Target, a thioredoxin family protein from Alphaproteobacteria: MHFRTALGASLLLLAACSSEASERAVPQETIDAAAAGVVTYPLALDPACRDGRAKAYDQCSNQIDIYSAALEQARAENKALLVIIGAEWCTWCHAFDATLKGATANYDYINRHKRGDVSQAALDLATYVAANFVVVHVEDDFAPGADEVIAAAGAQDYFQEKYPTIFAVGPDGKFAAKLNHPYVKILKQGLSSYHGYDRKLVFEELKRLHTAALGG

Starting design, a 63-residue minibinder: MTELEEELARIVRRAFGTPEDYTIDFAYPVRHGKDVLQILVPGPNPRDPDGDPLFTSIWIELV

Predicted complex (target, then binder):
């Protein structure tokens, strides 16, 4: 469909578009820019590991090396370390990573109804995480070294072998607080079991974790 | 292997009603000591439109 462009109609079209477009969605480009500021370890996934098809977790490297690098960066930048113990196959783990990184473009279901509110929550969370945390994914099911990470953080009493287990570590290298996963998760039954997170509740919990790790 | 993933995505999209602009992802993790093909399927939020994305997985063991 081709619209005829007429010089005299420009102002009227802009006014009409403005009155109909009351939706206040944050552009995906803005969310993506904020999400790009979120530092997540491993910083790169090795293409030689498992044919290079991992999305979030390194299944080959010793996890203590990944953790130690992430902790050093968090210290250098005066941020807390957000430790996410999980597995590459873990749906909840992928959903949590997507939640932190403002993933709406590939899951743009909400454009049709509530994009304004959800897009702002995605921007706010990604901006907060980028400013206050270094994130590290620790693979526990296959890769070596997750037990050493848990021990180094002093987190043995807080890991119940459920994925994800999510906690903050402060500059002293010690466990500070655990994210309340039942509180933030969304489980919906439909054709299958669907897993996700409430971004506002995740944000609430990450503020609590940050305060615990850095003492405010 | 792109051709197989494209075929699987089409089948999964039809079966789950996944909108065309949603991405169906593929990964090849180890799960409980077995190589698997994981299909990560985004879902519409079946709840009221808070709109946070939801996900489900299909795991297929590889021989």
């Amino acid at each position: 469909m081709h619209f005829r462009t007429a010089l005299g109609a420009s102002l009227l079209l802009l006014a009409a578009c403005s009155s109909e477009a009351s939706e206040r969605a944050v552009p995906q480009e803005t969310i993506d820019a904020a999400a790009a500021g979120v530092v997540t370890y491993p910083l790169a996934l090795d293409p030689a590991c498992r044919d290079g098809r991992a999305k979030a977790y390194d299944q080959c490297s010793n996890q203590i090396d990944i953790y130690s690098a992430a902790l050093e960066q968090a210290r250098a930048e005066n941020k807390a370390l957000l430790v996410i113990i999980g597995a590459e196959w873990c749906t909840w783990c992928h959903a949590f990573d997507a939640t932190l990184k403002g993933a709406t473009a590939n899951y743009d279901y909400i454009n049709r109804h509530k994009r304004g509110d959800v897009s702002q929550a995605a921007l706010d969370l990604a901006t907060y995480v980028a400013a206050n945390f270094v994130v590290v994914h620790v693979e526990d099911d296959f890769a070596p070294g997750a037990d050493e990470v848990i021990a180094a953080a002093g987190a043995q009493d807080y890991f119940q072998e459920k994925y994800p287990t999510i906690f903050a570590v402060g500059p002293d290298g010690k466990f500070a607080a655990k994210l309340n996963h039942p509180y933030v998760k969304i489980l919906k039954q439909g054709l299958s079991s669907y897993h996700g997170y409430d971004r506002k509740l995740v944000f609430e919990e990450l503020k609590r974790l940050h305060t615990a790790a850095l003492g405010g | 292997m792109t051709e197989l993933e494209e075929e699987l995505a089409r089948i999964v999209r039809r079966a789950f009603g996944t909108p065309e602009d949603y991405t169906i992802d593929f990964a090849y993790p180890v799960r409980h000591g077995k190589d698997v093909l994981q299909i990560l399927v985004p879902g519409p939020n079946p709840r009221d439109p808070d709109g946070d994305p939801l996900f489900t997985s299909i795991w297929i063991e590889l021989v």

The site has several parts. Target W89, T91 and H94 meet binder residues from a loop and two strands, while the basic target residues R50, R53 and K55 pair with binder acids. The binder's third strand runs along target S192 to G196, and binder loops approach target N106 and Y107.

All structures and binding effects described here come from a prediction model, not from laboratory measurement. Each design is made from and compared with the working design, the best so far, which at first is the starting sequence.

## Design 1: F26Q+T56V

Binder F26, in the first strand, only grazes target R53 and K55. Binder T56, in the third, hydrogen-bonds to target S192 and the S193 backbone and rests against Y194. The pair is expected to give a far weaker binder. No reliable complex emerges. Valine lacks threonine's hydroxyl, so lost hydrogen bonds are a plausible cause, though F26Q may contribute.

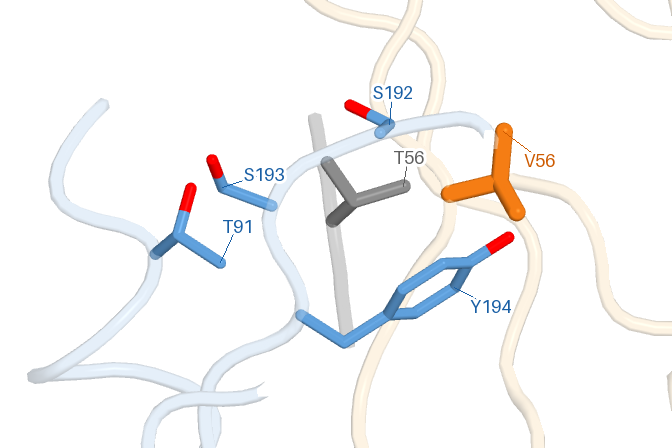
T56V laid onto the earlier pose near target S192, S193 and Y194, with the old side chain gray, the new one orange and target residues blue. These views use one predicted model apiece and draw its polar contacts as dashes; the text goes by what most predictions agree on, which may be fewer bonds.

## Design 2: D21F

Binder D21 is a loop residue in marginal contact with target N106 and R112. With phenylalanine here, the design is expected to be a weaker binder. Its placement is uncertain, and the sparse original contacts explain little. A large hydrophobic ring may suit this polar edge poorly.

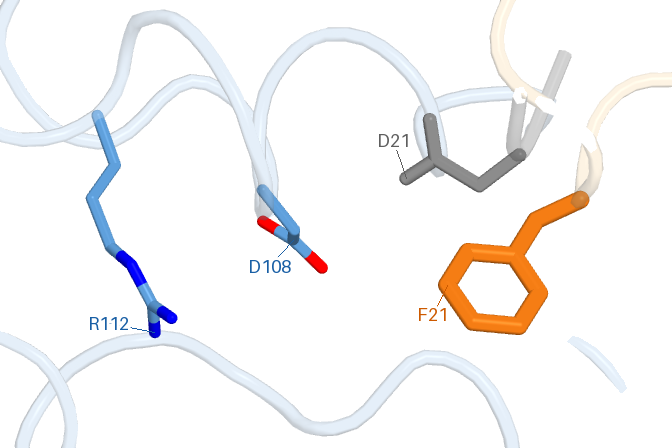
D21F with target D108 and R112.

## Design 3: R31F

Binder R31 lies in a loop, against target W89. The replacement is expected to make a much weaker binder. The model cannot settle on a binding arrangement. Although phenylalanine can stack with tryptophan, its rigid ring may be unable to follow the path of arginine's long, flexible chain.

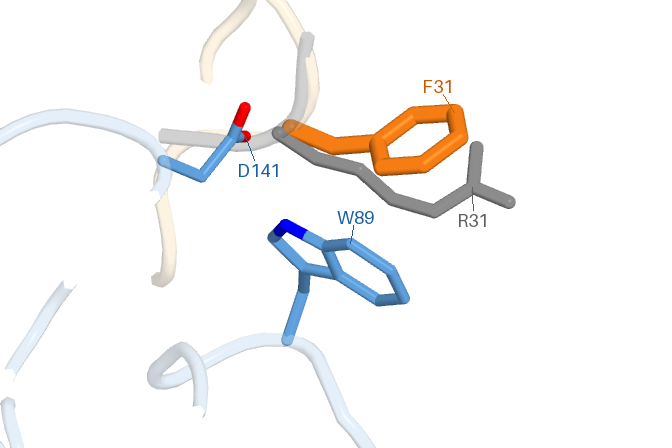
R31F with target W89 and D141.

## Design 4: P49I+F55V

Binder loop residue P49 just brushes target K114. Binder F55, in the third strand, sits against target A95, A98 and Y107 and shares a backbone hydrogen bond with H195. A far weaker binder is expected, with no dependable geometry. Valine probably covers less of this nonpolar patch, but losing the proline could also loosen its loop.

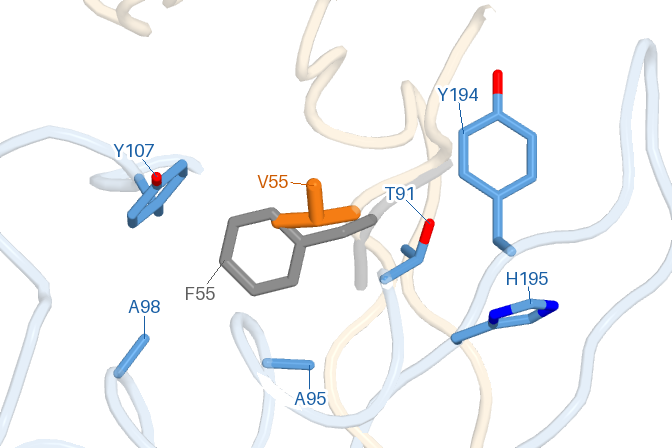
F55V laid onto the earlier pose, with target A95, A98, Y107 and H195.

## Design 5: V30N+P44A

Both positions are in binder loops. V30 nestles against target R50 and F142 and makes a backbone hydrogen bond to target Q59, while binder P44 skims target Y109. This design is expected to be a much weaker binder. Its contacts cannot be assigned reliably. A polar amide may be a poor partner for F142, although the two replacements are not separated.

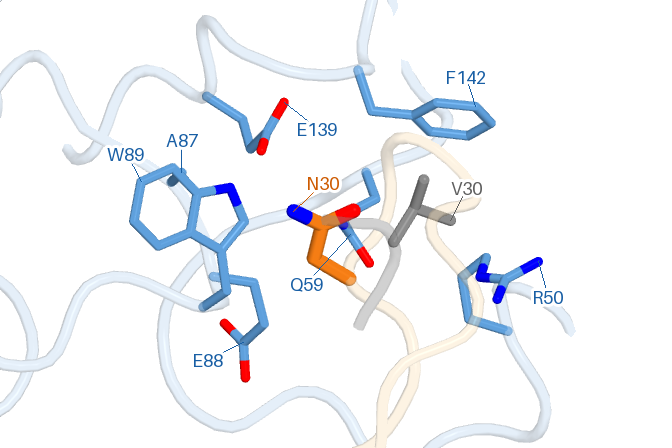
V30N laid onto the earlier pose, with target R50, Q59 and F142.

## Design 6: P46Y

Binder P46 occupies a loop and has no consistent contact with the target. Tyrosine here is expected to yield a far weaker binder. No trustworthy complex is predicted, and direct contacts do not explain the loss. Proline restricts the backbone, so it may hold the loop in a useful shape.

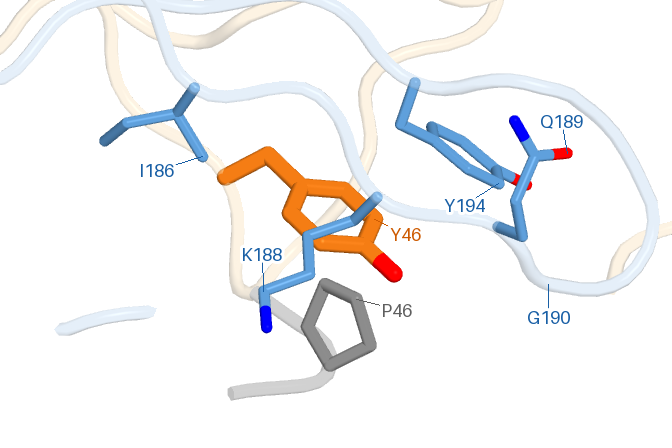
P46Y laid onto the earlier pose, with target I186, K188 and Y194.

## Design 7: V41W+P46Y

The same loop replacement is joined by one at binder V41, a second-strand residue lightly touching target Y194. The expectation is again a far weaker binder, with no well-defined placement. P46Y alone suffices for a large loss, so the result shows only that tryptophan does not rescue it.

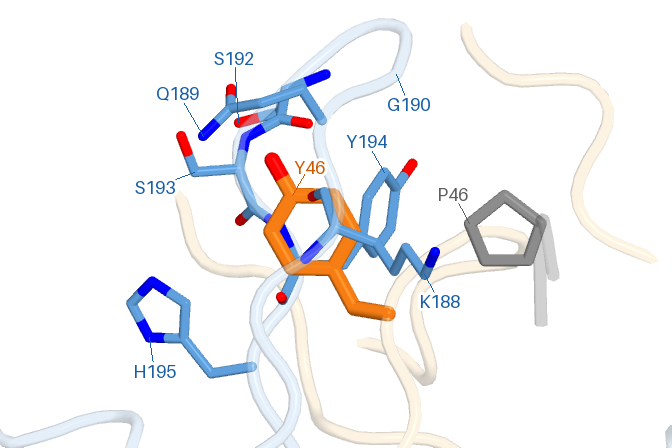
P46Y from the paired replacement, laid onto the earlier pose near target K188, S192 and Y194.

## Design 8: N45D

Binder N45, in the same loop as P46, has no lasting target partner. The design is expected to bind about as well as the working design, and N45 stays. The aspartate makes faint contact with target K188, while binder P53 loses its contact with target Y107. Any charge attraction may be too slight to matter, or offset by that loss.

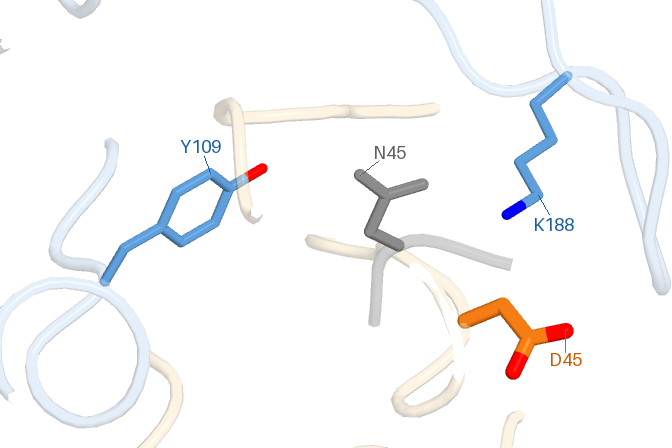
N45D with target Y109 and K188.

## Design 9: Y22V

Binder loop residue Y22 leans on target Y107 and Y109. Valine is expected to make this a weaker binder. The bound arrangement is unclear, but a short, branched side chain probably cannot reach the surface that tyrosine covers.

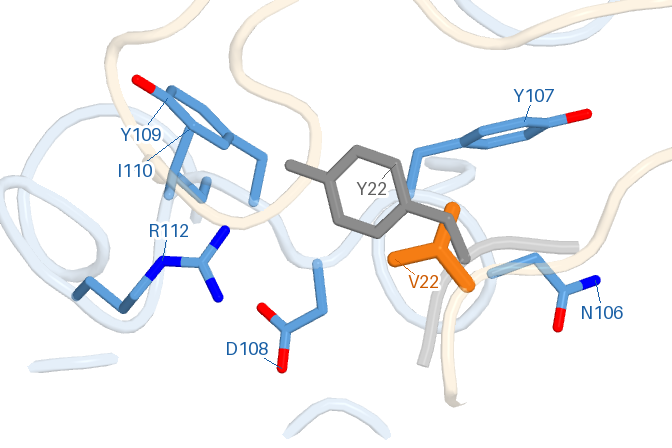
Y22V laid onto the earlier pose, with target N106, Y107 and Y109.

## Design 10: V30D+P44E

Acids replace binder V30, which lies against target R50 and F142, and binder P44, at the fringe of target Y109. A much weaker binder is expected. The model offers no credible complex. Aspartate could in principle pair with target R50, but stripping water from a charge beside F142 may cost more than it returns. P44E could share the blame.

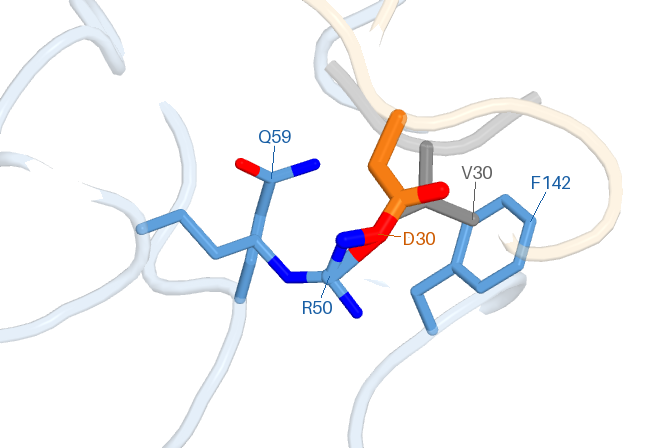
V30D with target R50, Q59 and F142.

## Design 11: Y22H+A27I

Binder Y22 contacts target Y107 and Y109, whereas binder A27, in the first strand, scarcely reaches target R53, K55 and E88. This combination is expected to be a far stronger binder, and it becomes the working design.

I27 now fits against target K55 and H94, while H22 only grazes target N106. Elsewhere, binder Y28 gains a backbone hydrogen bond to target R50, binder L40 meets target K55, and binder D52 forms a salt bridge with target R199. Binder P53 loses contact with target Y107. Isoleucine plausibly fills space that alanine leaves empty, but neither replacement is tested alone, so the gain belongs to the pair.

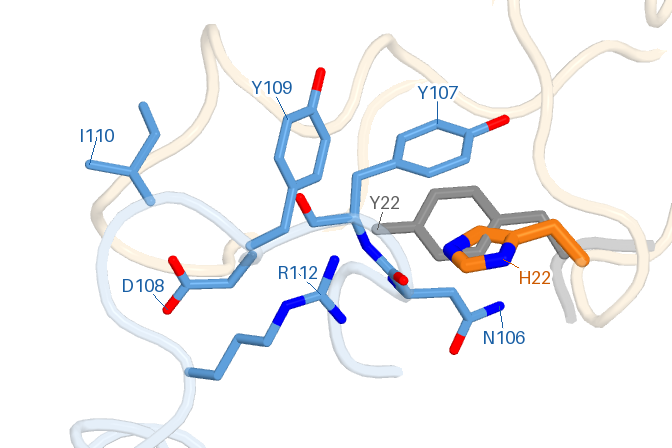
Y22H with target N106, Y107 and Y109.

## Design 12: R47D

Binder R47 sits in a loop without a steady target partner. Reversing its charge is expected to give a stronger binder, and R47D joins Y22H+A27I in the working design.

D47 lies against target K188 and forms a salt bridge with it. Binder N45 and P46 also meet that lysine, and binder F16 gains contact with target Y194. Contacts lapse between binder P44 and target Y194, binder G51 and target R199, and binder D52 and target I186. Turning possible repulsion into attraction probably lets the loop settle around K188.

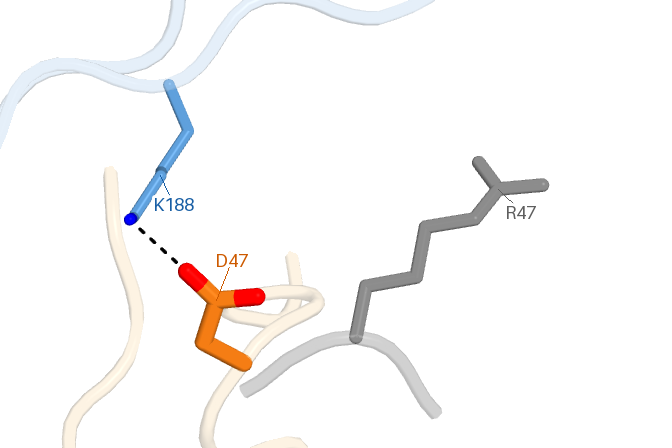
R47D beside target K188, with the old binder laid onto the new pose.

## Design 13: Y28E+G51V

Binder Y28 rests against target R53, and binder G51, in another loop, lightly touches target R115 and V118. The result is expected to be a far weaker binder. Its position on the target is unresolved. Glutamate gives up a broad ring against the arginine, and valine restricts a backbone that glycine leaves free. Either could be responsible.

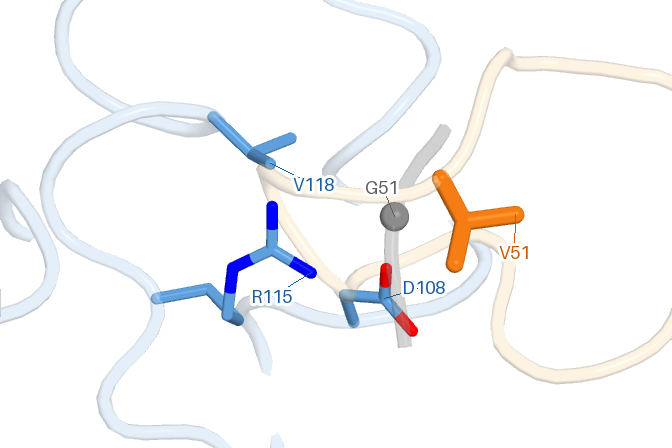
G51V laid onto the earlier pose, with target D108, R115 and V118.

## Design 14: D35W+T56L

Binder loop residue D35 forms a salt bridge with target R50, and binder T56 hydrogen-bonds to target S192 and the S193 backbone. Together the replacements are expected to produce a much weaker binder. No reliable arrangement is found. Neither new side chain can reproduce the old polar interactions, which is a likely reason, though their shares are unknown.

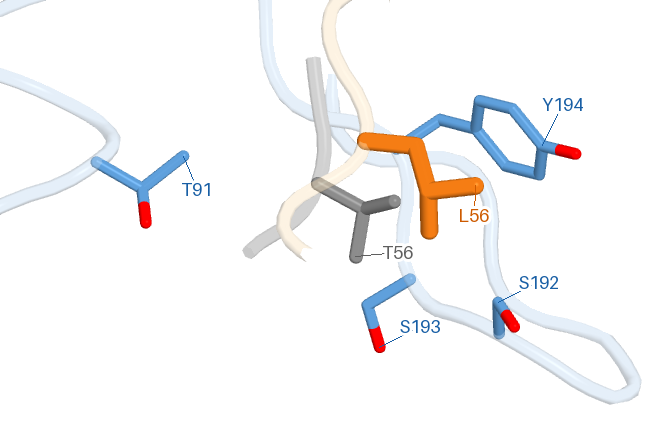
T56L with target T91, S192, S193 and Y194.

## Design 15: H22R+D50A

In the working design, binder H22 touches target N106 and Y107 and hydrogen-bonds to the N106 backbone. Binder D50, also in a loop, contacts target R115 and makes a backbone hydrogen bond to it. Expected binding is essentially unchanged, and neither replacement is kept. R22 still lies against N106 and Y107, while A50 only skirts target A105, N111 and V118. Both positions appear to have some latitude, unless opposing effects cancel.

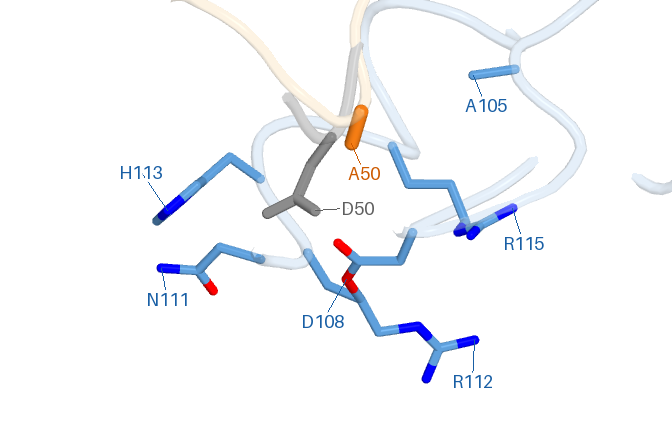
D50A with target A105, N111 and R115.

## Design 16: V30R

Binder V30, against target R50 and F142, is here replaced alone. Arginine is expected to make a far weaker binder. It still touches both residues, but brings a positive charge close to target R50, and the backbone hydrogen bond to target Q59 is absent. Repulsion probably contributes. Since the designs with asparagine and aspartate also fare badly, the broader preference seems to be for a compact, nonpolar side chain.

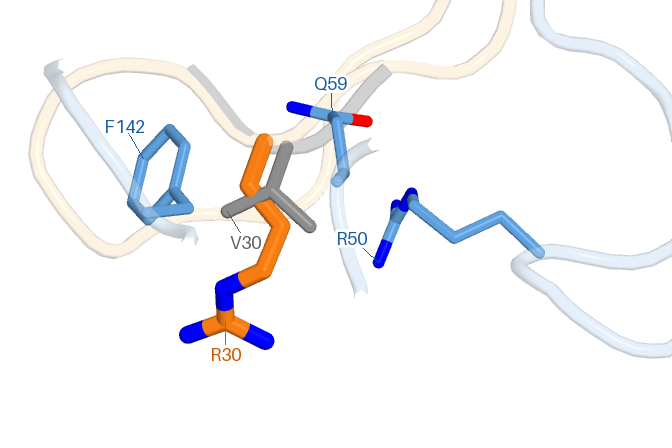
V30R with target R50, Q59 and F142.

## Design 17: P44M

Binder P44 now makes only glancing contact with target Y107. The design is expected to be neither a stronger nor a weaker binder, so proline stays. Methionine touches Y107 just as lightly. This tolerance hints that position 30 drives the losses in designs 5 and 10, although those place different residues at 44.

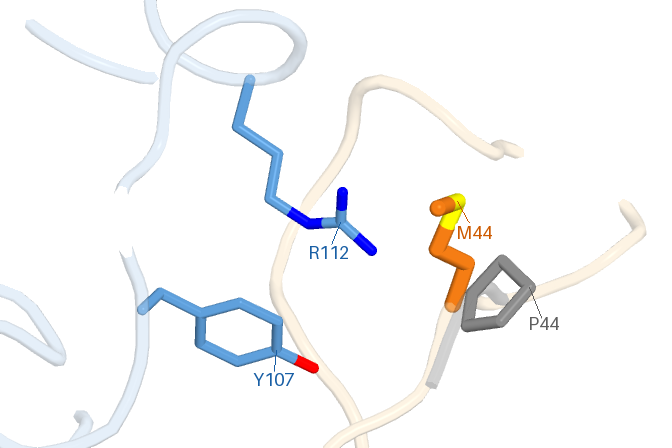
P44M with target Y107 and R112.

## Design 18: G51R

Binder G51 lies at the margin of target R115 and V118. A weaker binder is expected from this replacement, and it is not kept. Arginine finds no stable partner, and binder F16, N45 and D50 lose their packing with target Y194, K188 and R115, respectively. The loop may depend on glycine's conformational freedom, which would also fit the design containing G51V.

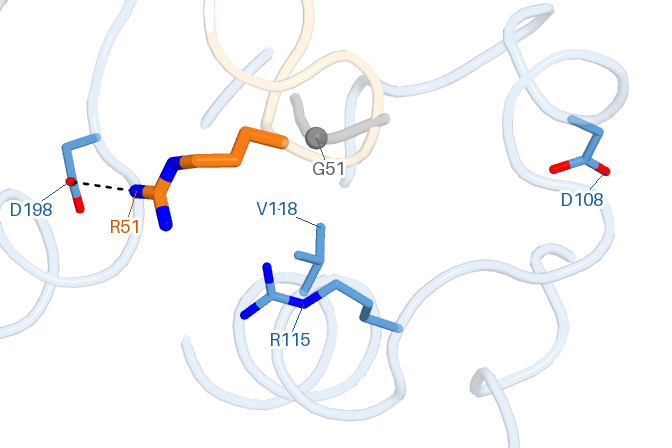
G51R with target D108, R115, V118 and D198.

## What the predictions favor

The best design overall is design 12, carrying Y22H+A27I+R47D, and it is expected to be a far stronger binder than the start.

Its sequence: MTELEEELARIVRRAFGTPEDHTIDFIYPVRHGKDVLQILVPGPNPDDPDGDPLFTSIWIELV

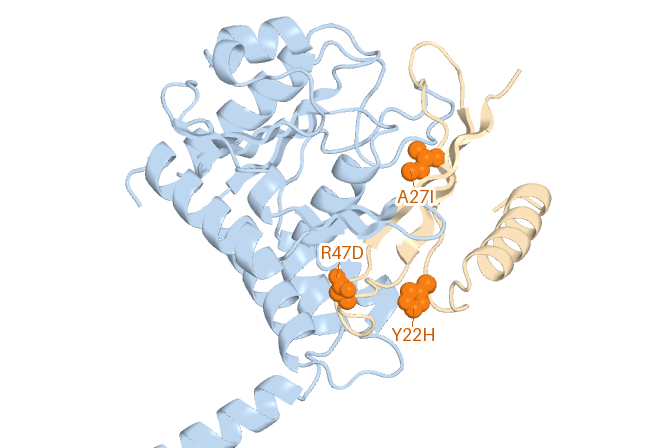
The whole final complex, with the target pale blue, the binder pale orange and the side chains of Y22H+A27I+R47D as orange spheres.

In this confidently modelled interface, binder P29, R31, H32, Q38 and W59 gather around target W89. Binder L54, F55 and T56 follow the target's S192 to G196 segment, with backbone pairing between binder F55 and target H195. Several of these positions are never varied, so their importance rests on contacts alone.

The predictions favor nonpolar side chains sized to their surroundings: valine at binder position 30 beside target F142, and isoleucine at 27 against target K55 and H94. They also favor keeping aromatic rings at binder 28 and 55 and a small hydroxyl-bearing residue at 56, although the evidence at 27, 28, 55 and 56 comes from paired replacements. Binder position 22 seems to need reach toward target Y107, which tyrosine, histidine and arginine can all supply.

Around this core, the predictions favor acids facing the target's basic residues. The clearest case is binder D47 with target K188. Binder E5, D25, D35, D48 and D52 likewise pair with target R53, K55, R50, R115 and R199, respectively. Placement matters, since an acid at binder 45 brings no expected gain.

The changes to avoid in the binder are charged or polar residues at 30, phenylalanine at 21 or 31, and bulky replacements for P46 or G51. Those two loop residues touch the target little when they are replaced, yet they may set the shape that lets their neighbors reach it.